Redesigning a nanobody against a CYTH domain protein

A tyrosine on one strand of the target lies against phenylalanine, alanine and aspartate side chains of the starting nanobody, offering both a ring to lean on and a hydroxyl for hydrogen bonds. The target is a CYTH domain-containing protein from Oscillospiraceae. Nothing here is measured: structures and binding effects alike are computational predictions.

Target sequence: MNSSEPLEIERRFLILRPDTAELDRRCTRVYSMEQTYLLSPPHQTERVRRREGQDGVAFFHTVKIDRTALTRLEQEEAITPEAYEAYLSRRDPMTQTIYKTRYCLPEGPYTFEIDLYPFWPHYAVMEIELPREDAPFRFPHGIRVIRELTGDHRFSNAALSRRIPAENELL

Starting nanobody: EVQLVESGGGLVQPGGSLTLSCAASGFTFSYRFMAWYRQAPGKKRELVAFIAYNGDTFYMDSVKGRFTISRDNAKNSVYLQMNSLRAEDTAVYYCAAFVGVGGKFSWGQGTLVTVSS

Predicted complex (target, then binder):
């Protein structure tokens, strides 16, 4: 079976951390996430995720293979809590589990994902998945975009699991 | 209402140690991520360490190996053991909680740590 079918096209932005009361009002979903990275070859990341939201707790295993600055092959499957626990024992010892809160903010035909991290009290990361690399979109109202992070490998969640830049390194 | 009260700050010589404490109330402590942040004069508040509900810990590189965060769910308390203190550790230290789903910060009023000869 061909495991590489879904192509993920994504753009990422550094933003000022939004007021969470505003996010609560505007967002359709909010998740608490724990992402643990496993040993993987270059240009590939493998992780497991615990996601908790209004609908309960779910667990995922994900492999991403980089293609371009904007695009990745992604294979993700739901897994059992037992499989999740087994994967945790295989964590890459050079990494730390990333804890974040993800807000899902609808805007036009798209949903933006805003990730809040405990280690960045003044900034956040906003992501959008696109149907194609040149798809037009507009930033959500009231979001203060600082700069685009797409293709900057220092700011992938996998890279953050190895080293988290201080906030003064983000600008 | 969430309340976080820090204590244990003071003046200490370089190389010394301090233990900070934070007493929490007004939320279900055992289900929340807790953290210590610090703010030095003229700088933005920065994370020092956090501890997840399941006991996982995280430290910024500047304090890794010198500081230890811990929690006592029975006492609704979080602690920061600070060893091998340096002048650069001088700051007001704040206890923080992430209450509710959504990553909201609740802050204490802070406790001053001064590292000086």
């Amino acid at each position: 079976m061909n495991s590489s079918e879904p192509l993920e096209i994504e753009r990422r932005f550094l933003i000022l951390r939004p007021d969470t009361a505003e996010l609560d009002r505007r967002c359709t979903r909010v998740y608490s996430m724990e992402q643990t990275y496993l040993l993987s070859p270059p240009h590939q990341t493998e992780r497991v995720r615990r996601r908790e939201g209004q609908d309960g707790v779910a667990f995922f295993h994900t492999v991403k293979i980089d293609r371009t600055a904007l695009t990745r092959l992604e294979q993700e499957e739901a897994i059992t809590p037992e499989a999740y626990e087994a994967y945790l024992s295989r964590r890459d010892p050079m990494t730390q589990t990333i804890y974040k809160t993800r807000y899902c903010l609808p805007e036009g035909p798209y949903t933006f994902e805003i990730d809040l991290y405990p280690f960045w009290p003044h900034y956040a990361v906003m992501e959008i998945e696109l149907p194609r690399e040149d798809a037009p979109f507009r930033f959500p109202h009231g979001i203060r975009v600082i700069r685009e992070l797409t293709g900057d490998h220092r700011f992938s969640n996998a890279a953050l699991s190895r080293r988290i830049p201080a906030e003064n390194e983000l600008l | 209402e969430v309340q976080l009260v820090e204590s244990g700050g003071g003046l200490v010589q370089p190389g010394g140690s301090l233990t900070l404490s934070c007493a929490a109330s007004g939320f279900t402590f055992s289900y929340r991520f807790m953290a210590w942040y610090r703010q030095a004069p003229g700088k933005k508040r920065e994370l020092v360490a956090f501890i997840a509900y399941n006991g996982d810990t995280f430290y910024m590189d500047s304090v890794k190996g010198r500081f230890t965060i811990s929690r006592d769910n029975a006492k609704n308390s979080v602690y920061l053991q600070m060893n091998s203190l340096r002048a650069e550790d001088t700051a007001v230290y704040y206890c923080a909680a992430f209450v509710g789903v959504g990553g909201k910060f609740s802050w204490g009023q802070g406790t001053l740590v001064t590292v000086s000869s």

Numbering is sequential along each chain and follows no antibody scheme. All substitutions are in the nanobody, and each mutant is compared with its parent sequence, the best design so far.

The first mutant combines p.Phe58Lys, p.Phe98Val and p.Gly102Trp. Phe58 in CDR2 rests against target Gln96 and Ile164. In CDR3, Phe98 covers target Pro118, and the Gly102 backbone hydrogen-bonds to target Tyr103. Following these substitutions, the target is predicted to be bound far worse. No reliable complex emerges. Losing aromatic packing may matter, but the three effects cannot be separated.

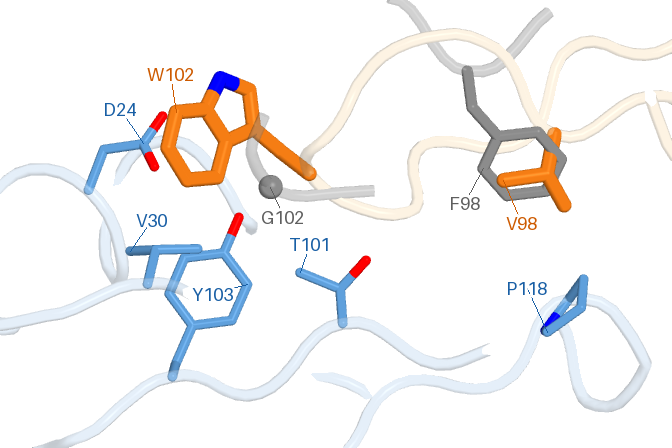
p.Gly102Trp and p.Phe98Val, with old side chains gray, new ones orange, and target residues, including Tyr103 and Pro118, blue. In every panel, a dashed line is a polar contact in that particular model; some don't hold up in repeat predictions, and the text doesn't count them.

Next come p.Phe98Asp, p.Val101Arg and p.Gly102Asp, at CDR3 positions that touch target Pro118, Val30 and Tyr103, respectively. According to the structural model, they greatly decrease binding. The nanobody's placement becomes uncertain, perhaps because charged groups are costly to strip of water against largely nonpolar partners.

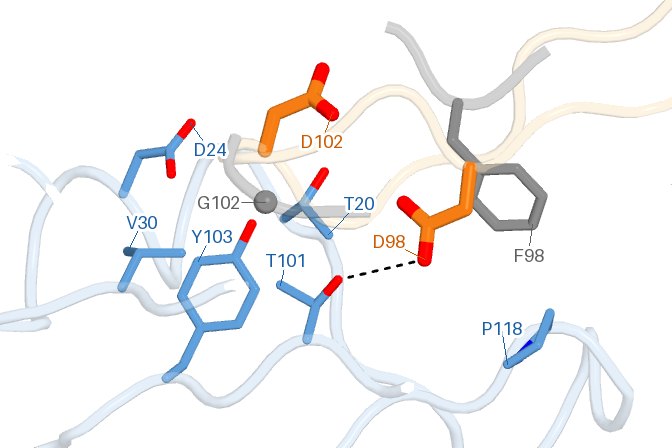
p.Gly102Asp and p.Phe98Asp with target Val30, Tyr103 and Pro118.

In CDR2, p.Asn54Leu replaces a residue that only grazes target Glu34 and Tyr99. What it produces is much weaker predicted binding. There is no trustworthy structure to inspect, though leucine may be a poor neighbour for a carboxylate and a hydroxyl, since its side chain can hydrogen-bond to neither.

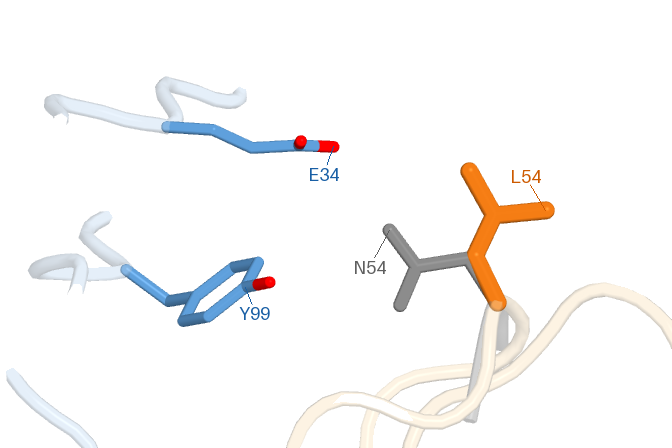
p.Asn54Leu, overlaid on the parent's pose, with target Glu34 and Tyr99.

Another mutant joins p.Phe58Tyr, p.Tyr59Leu and p.Gly102Ala. Phe58 touches target Gln96 and Ile164, nanobody Tyr59 has no lasting contact, and Gly102 bonds to target Tyr103. The predicted consequence for complex formation is a large loss. With the binding geometry unresolved, the contacts do not say which substitution is responsible.

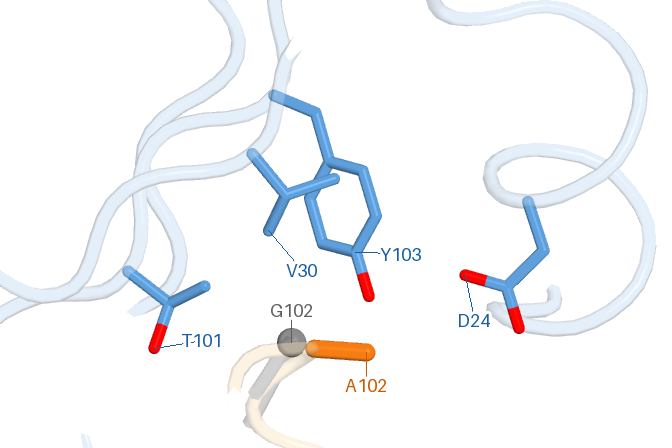
p.Gly102Ala with target Val30, Thr101 and Tyr103.

The set p.Asp56Trp, p.Gly102Asn and p.Gly103Gln alters hydrogen-bonding residues: Asp56 in CDR2 pairs with target Tyr99, and the glycine backbones with target Tyr103 and Arg17. The modelled interface is likely far worse than that of the parent sequence. The new contacts are uncertain, but tryptophan probably cannot reproduce the aspartate's bond.

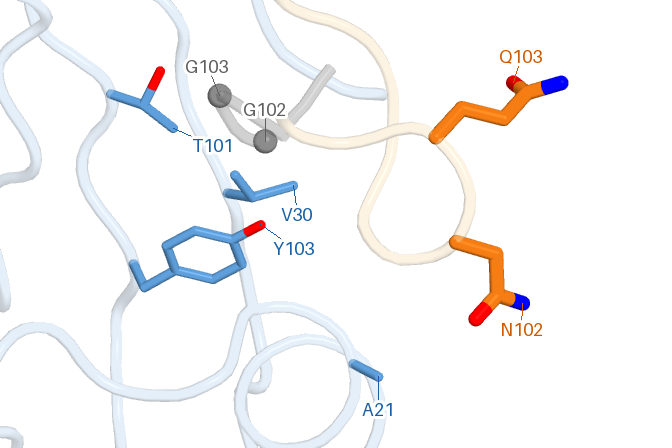
p.Gly102Asn and p.Gly103Gln, overlaid on the parent's pose, with target Thr101 and Tyr103.

On its own, p.Val101Thr swaps a methyl for a hydroxyl in the side chain lying against target Val30. For this substitution, the model expects binding to fall sharply. It finds no convincing arrangement. The two amino acids have nearly the same shape, so added polarity, or its effect on the loop, is a plausible cause.

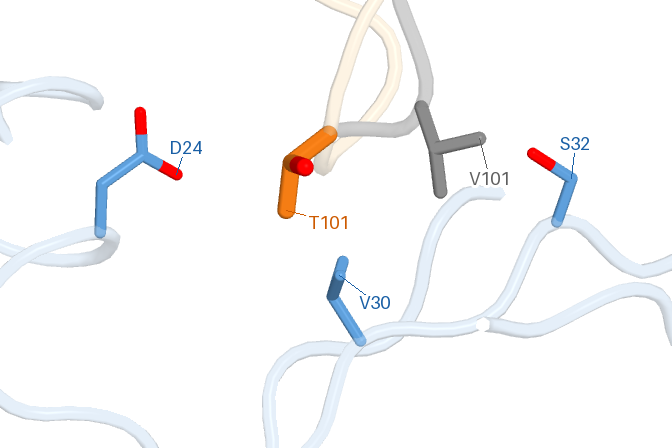
p.Val101Thr with target Asp24, Val30 and Ser32.

One position along, p.Gly102Ser adds a small side chain where the backbone bonds to target Tyr103. Following this substitution, the target is expected to be bound better, and the mutant becomes the parent sequence. The backbone bond stays, while contacts shift elsewhere. Asn54 gains a hydrogen bond to target Tyr99, Met60 meets target Ala166, and Phe98 reaches target Tyr117. Meanwhile Phe50 eases off target Pro118, and Val101 off target Val30. Serine, less flexible than glycine, may settle CDR3 so that the nanobody sits differently.

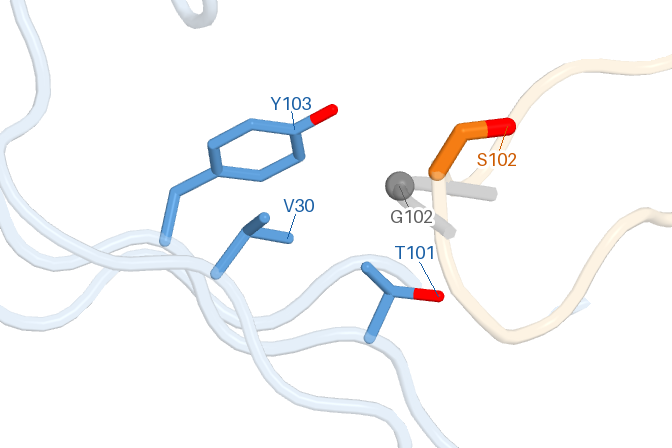
p.Gly102Ser with target Val30, Thr101 and Tyr103.

The next mutant carries p.Phe33Gly, p.Val101Thr and p.Phe105Leu. Phe33 in CDR1 leans on target Tyr99, nanobody Val101 now only brushes the surface, and Phe105 in CDR3 contacts target Arg17, Pro118 and Pro121. According to the structural model, binding decreases greatly. No dependable complex is found. Removing two rings probably costs packing, and the threonine was already unfavorable alone in the earlier parent.

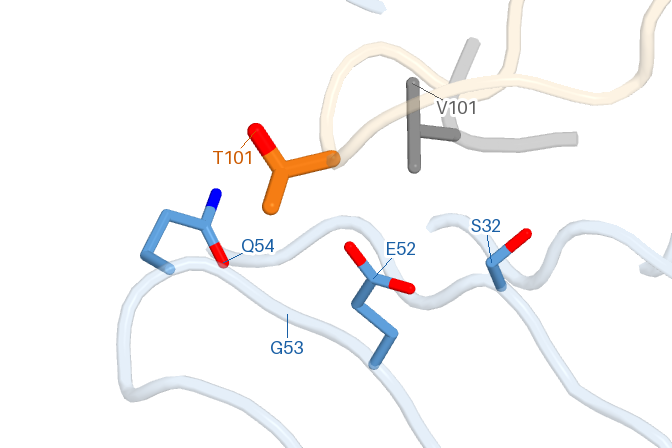
p.Val101Thr with target Ser32, Glu52 and Gln54.

With p.Asp56Met, the carboxylate that hydrogen-bonds to target Tyr99 gives way to a thioether. What this produces is far weaker computed binding. The methionine cannot be placed with confidence, but the result suggests that the tyrosine's hydroxyl needs a good acceptor here.

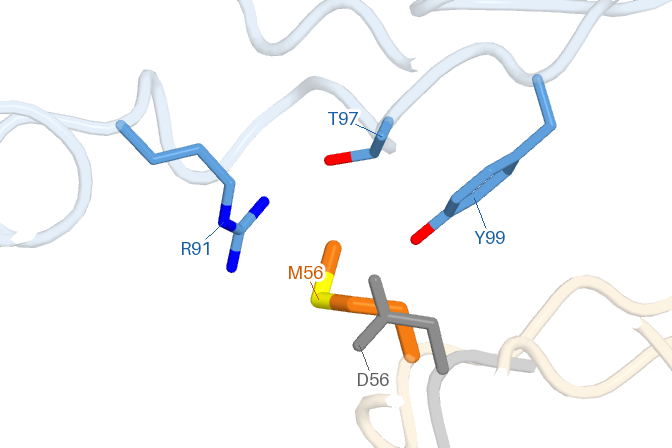
p.Asp56Met with target Arg91, Thr97 and Tyr99.

Now p.Phe58Lys appears alone, replacing the ring against target Gln96 and Ile164. Its predicted consequence for the complex is a large loss. No clear binding mode remains, possibly because a positive charge suits the greasy isoleucine poorly.

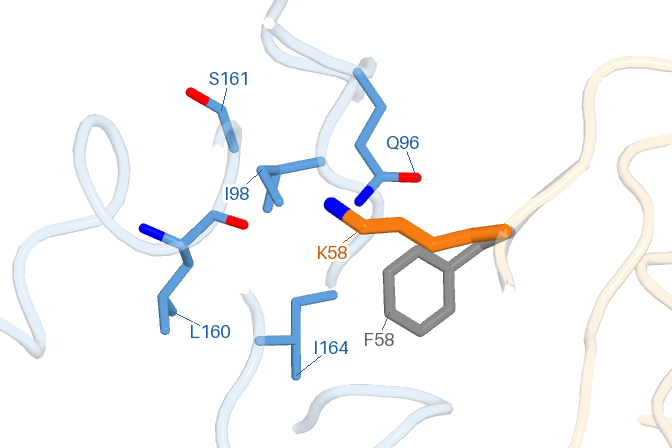
p.Phe58Lys, overlaid on the parent's pose, with target Gln96 and Ile164.

In CDR1, p.Tyr31Ser shrinks a residue with no consistent target contact. The modelled interface is likely better than the parent's, and the serine is carried forward. It stays largely clear of the target too, although Phe50 regains its packing against target Pro118. The effect seems indirect, and the contacts do not explain how it arises.

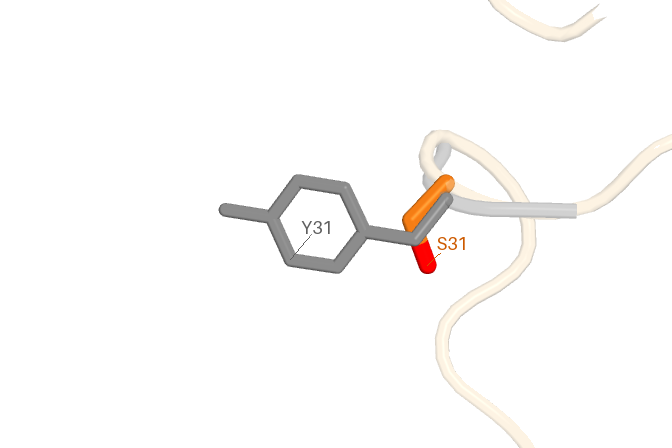
p.Tyr31Ser, with no target residue near enough to draw.

In CDR3, p.Gly100Asn changes a residue whose backbone hydrogen-bonds to target Thr101. Here the model expects binding roughly to hold, so the parent sequence stays. Asparagine keeps the backbone bond and both touches and hydrogen-bonds to target Ser32, which nanobody Val101 now also presses against. The new bond may only repay the cost of taking the amide out of water.

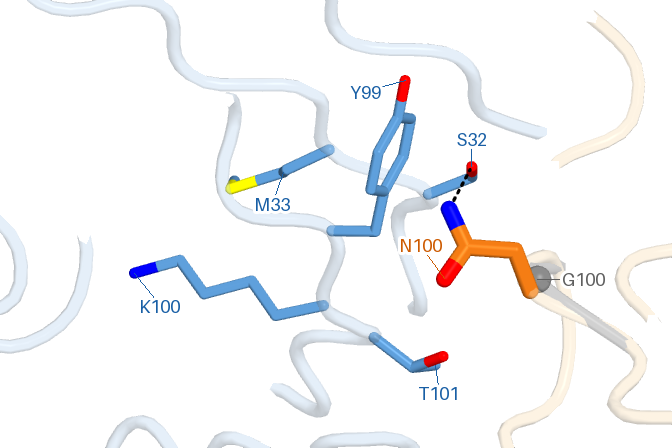
p.Gly100Asn with target Ser32, Tyr99 and Thr101.

A further mutant brings together p.Phe33Gly, p.Phe98Thr and p.Val101Arg. Phe33 lies against target Tyr99 and Phe98 against target Tyr117 and Pro118, while Val101 skims target Val30, Ser32, Glu52 and Thr101. Following these substitutions, the target is predicted to be bound far worse. The model cannot settle on a complex. The loss of two rings from the interface is a likely contributor, though the bulky, charged arginine could also play a part.

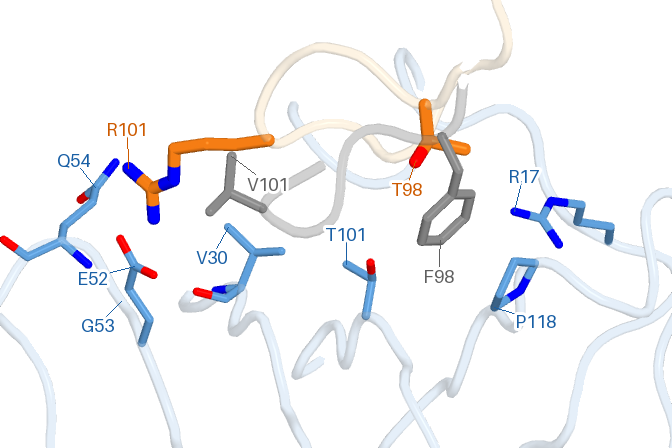
p.Phe98Thr and p.Val101Arg, overlaid on the parent's pose, with target Val30, Glu52 and Pro118.

The substitution p.Ser102Thr adds a methyl to the residue bonded through its backbone to target Tyr103. According to the structural model, it leaves binding essentially unaffected, and serine is retained. The bond persists, and the methyl apparently finds nothing useful to touch.

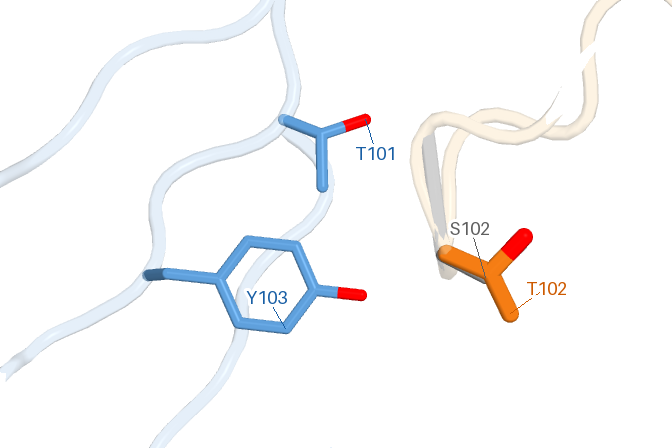
p.Ser102Thr with target Thr101 and Tyr103.

Another trio is p.Phe33Trp, p.Phe58Asn and p.Gly103Tyr. In the parent, Phe33 touches target Tyr99, Phe58 meets target Gln96 and Ile164, and the Gly103 backbone bonds to target Arg17 and Thr101. What the trio produces is nearly unaltered predicted binding, so it is not carried forward. Trp33 spreads over target Ser32, Met33, Tyr99 and Lys100, and the new tyrosine trades the glycine's hydrogen bonds for packing against target Thr101, Leu116 and Pro118. Asn58 keeps only target Gln96. Elsewhere, Leu47 reaches target Pro118, but the nanobody loses hydrogen bonds from Lys44 to target Tyr123 and from Asn54 to target Tyr99, along with Met60's contact with target Ala166. Gains and losses appear to cancel.

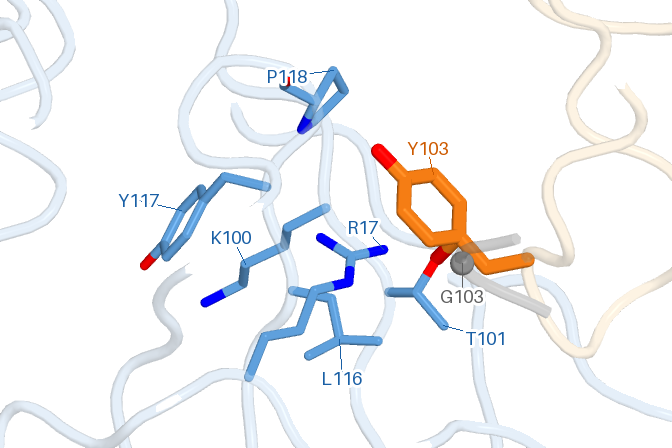
p.Gly103Tyr with target Arg17, Thr101, Leu116 and Pro118.

The combination of p.Phe33Ile, p.Phe58Met and p.Gly100Ile replaces the ring on target Tyr99, the ring on target Gln96 and Ile164, and the glycine bonded to target Thr101. The predicted consequence for complex formation is a gain, and this mutant becomes the parent sequence. Ile33 still leans on target Tyr99, now joined by nanobody Tyr53. Met58 keeps target Ile164 and exchanges target Gln96 for the nonpolar Phe119. Ile100 preserves the backbone bond while lying against target Ser32, Tyr99 and Lys100. Adding nonpolar packing without giving up hydrogen bonds may explain the result, although no single substitution can take the credit.

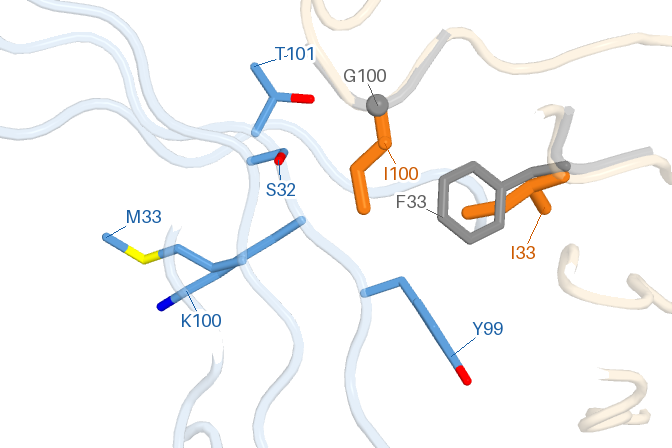
p.Gly100Ile and p.Phe33Ile with target Ser32, Tyr99, Lys100 and Thr101.

In CDR2, p.Phe50Thr puts a small polar side chain in place of a ring that touches target Tyr99 and Pro118. The modelled interface is likely far worse than the parent's. Threonine makes no lasting contact, and Asp56 stops packing against target Tyr99. Farther off, nanobody Lys104 loses its contact with target Thr20 and its salt bridge to target Asp24. The threonine is probably too short to span the tyrosine and the proline, and the gap may loosen the nanobody's seating.

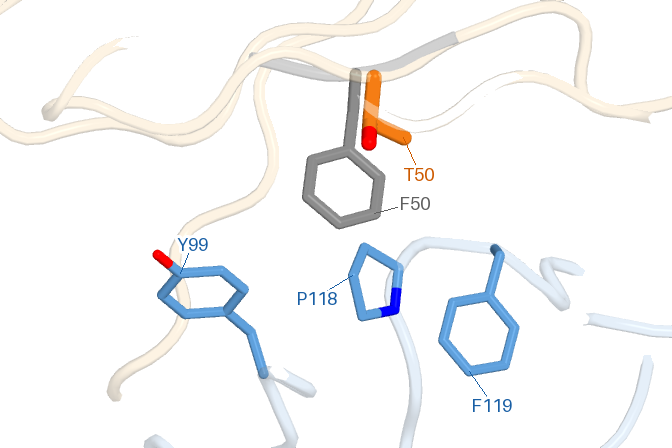
p.Phe50Thr with target Tyr99, Pro118 and Phe119.

The best design overall carries p.Tyr31Ser, p.Phe33Ile, p.Phe58Met, p.Gly100Ile and p.Gly102Ser. It is predicted to bind far better than the starting nanobody, through a confidently modelled interface.

Final nanobody: EVQLVESGGGLVQPGGSLTLSCAASGFTFSSRIMAWYRQAPGKKRELVAFIAYNGDTMYMDSVKGRFTISRDNAKNSVYLQMNSLRAEDTAVYYCAAFVIVSGKFSWGQGTLVTVSS

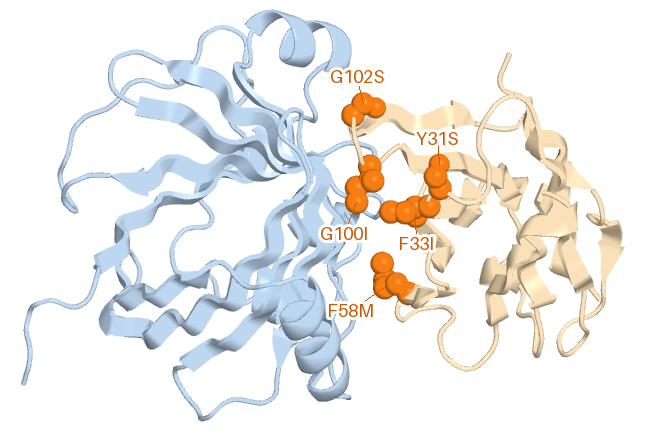
The whole final complex, with the target pale blue, the nanobody pale orange, and side chains that differ from the start as orange spheres.

For this target, the predictions favor a binder that surrounds target Tyr99 with both nonpolar packing and hydrogen bonds. In the nanobody, that means a ring at position 50, a sizeable hydrophobic residue at 33, and polar partners in Asn54 and Asp56. Isoleucine at 100 extends the packing, though it is tested only in combination. Nanobody Phe98 and Phe105 cover the target loop around Pro118, and position 58 suits phenylalanine or methionine against target Ile164. CDR3 positions 100, 102 and 103 supply backbone hydrogen bonds, with serine or threonine preferred at 102. Away from the contacts, serine is favored over tyrosine at 31.

The clearest things to avoid, each predicted to be very costly on its own, are threonine at nanobody position 50 or 101, leucine at 54, methionine at 56 and lysine at 58. Glycine at 33 and the removal of the rings at 98 or 105 also look unfavorable, although that evidence comes only from mutants with several substitutions.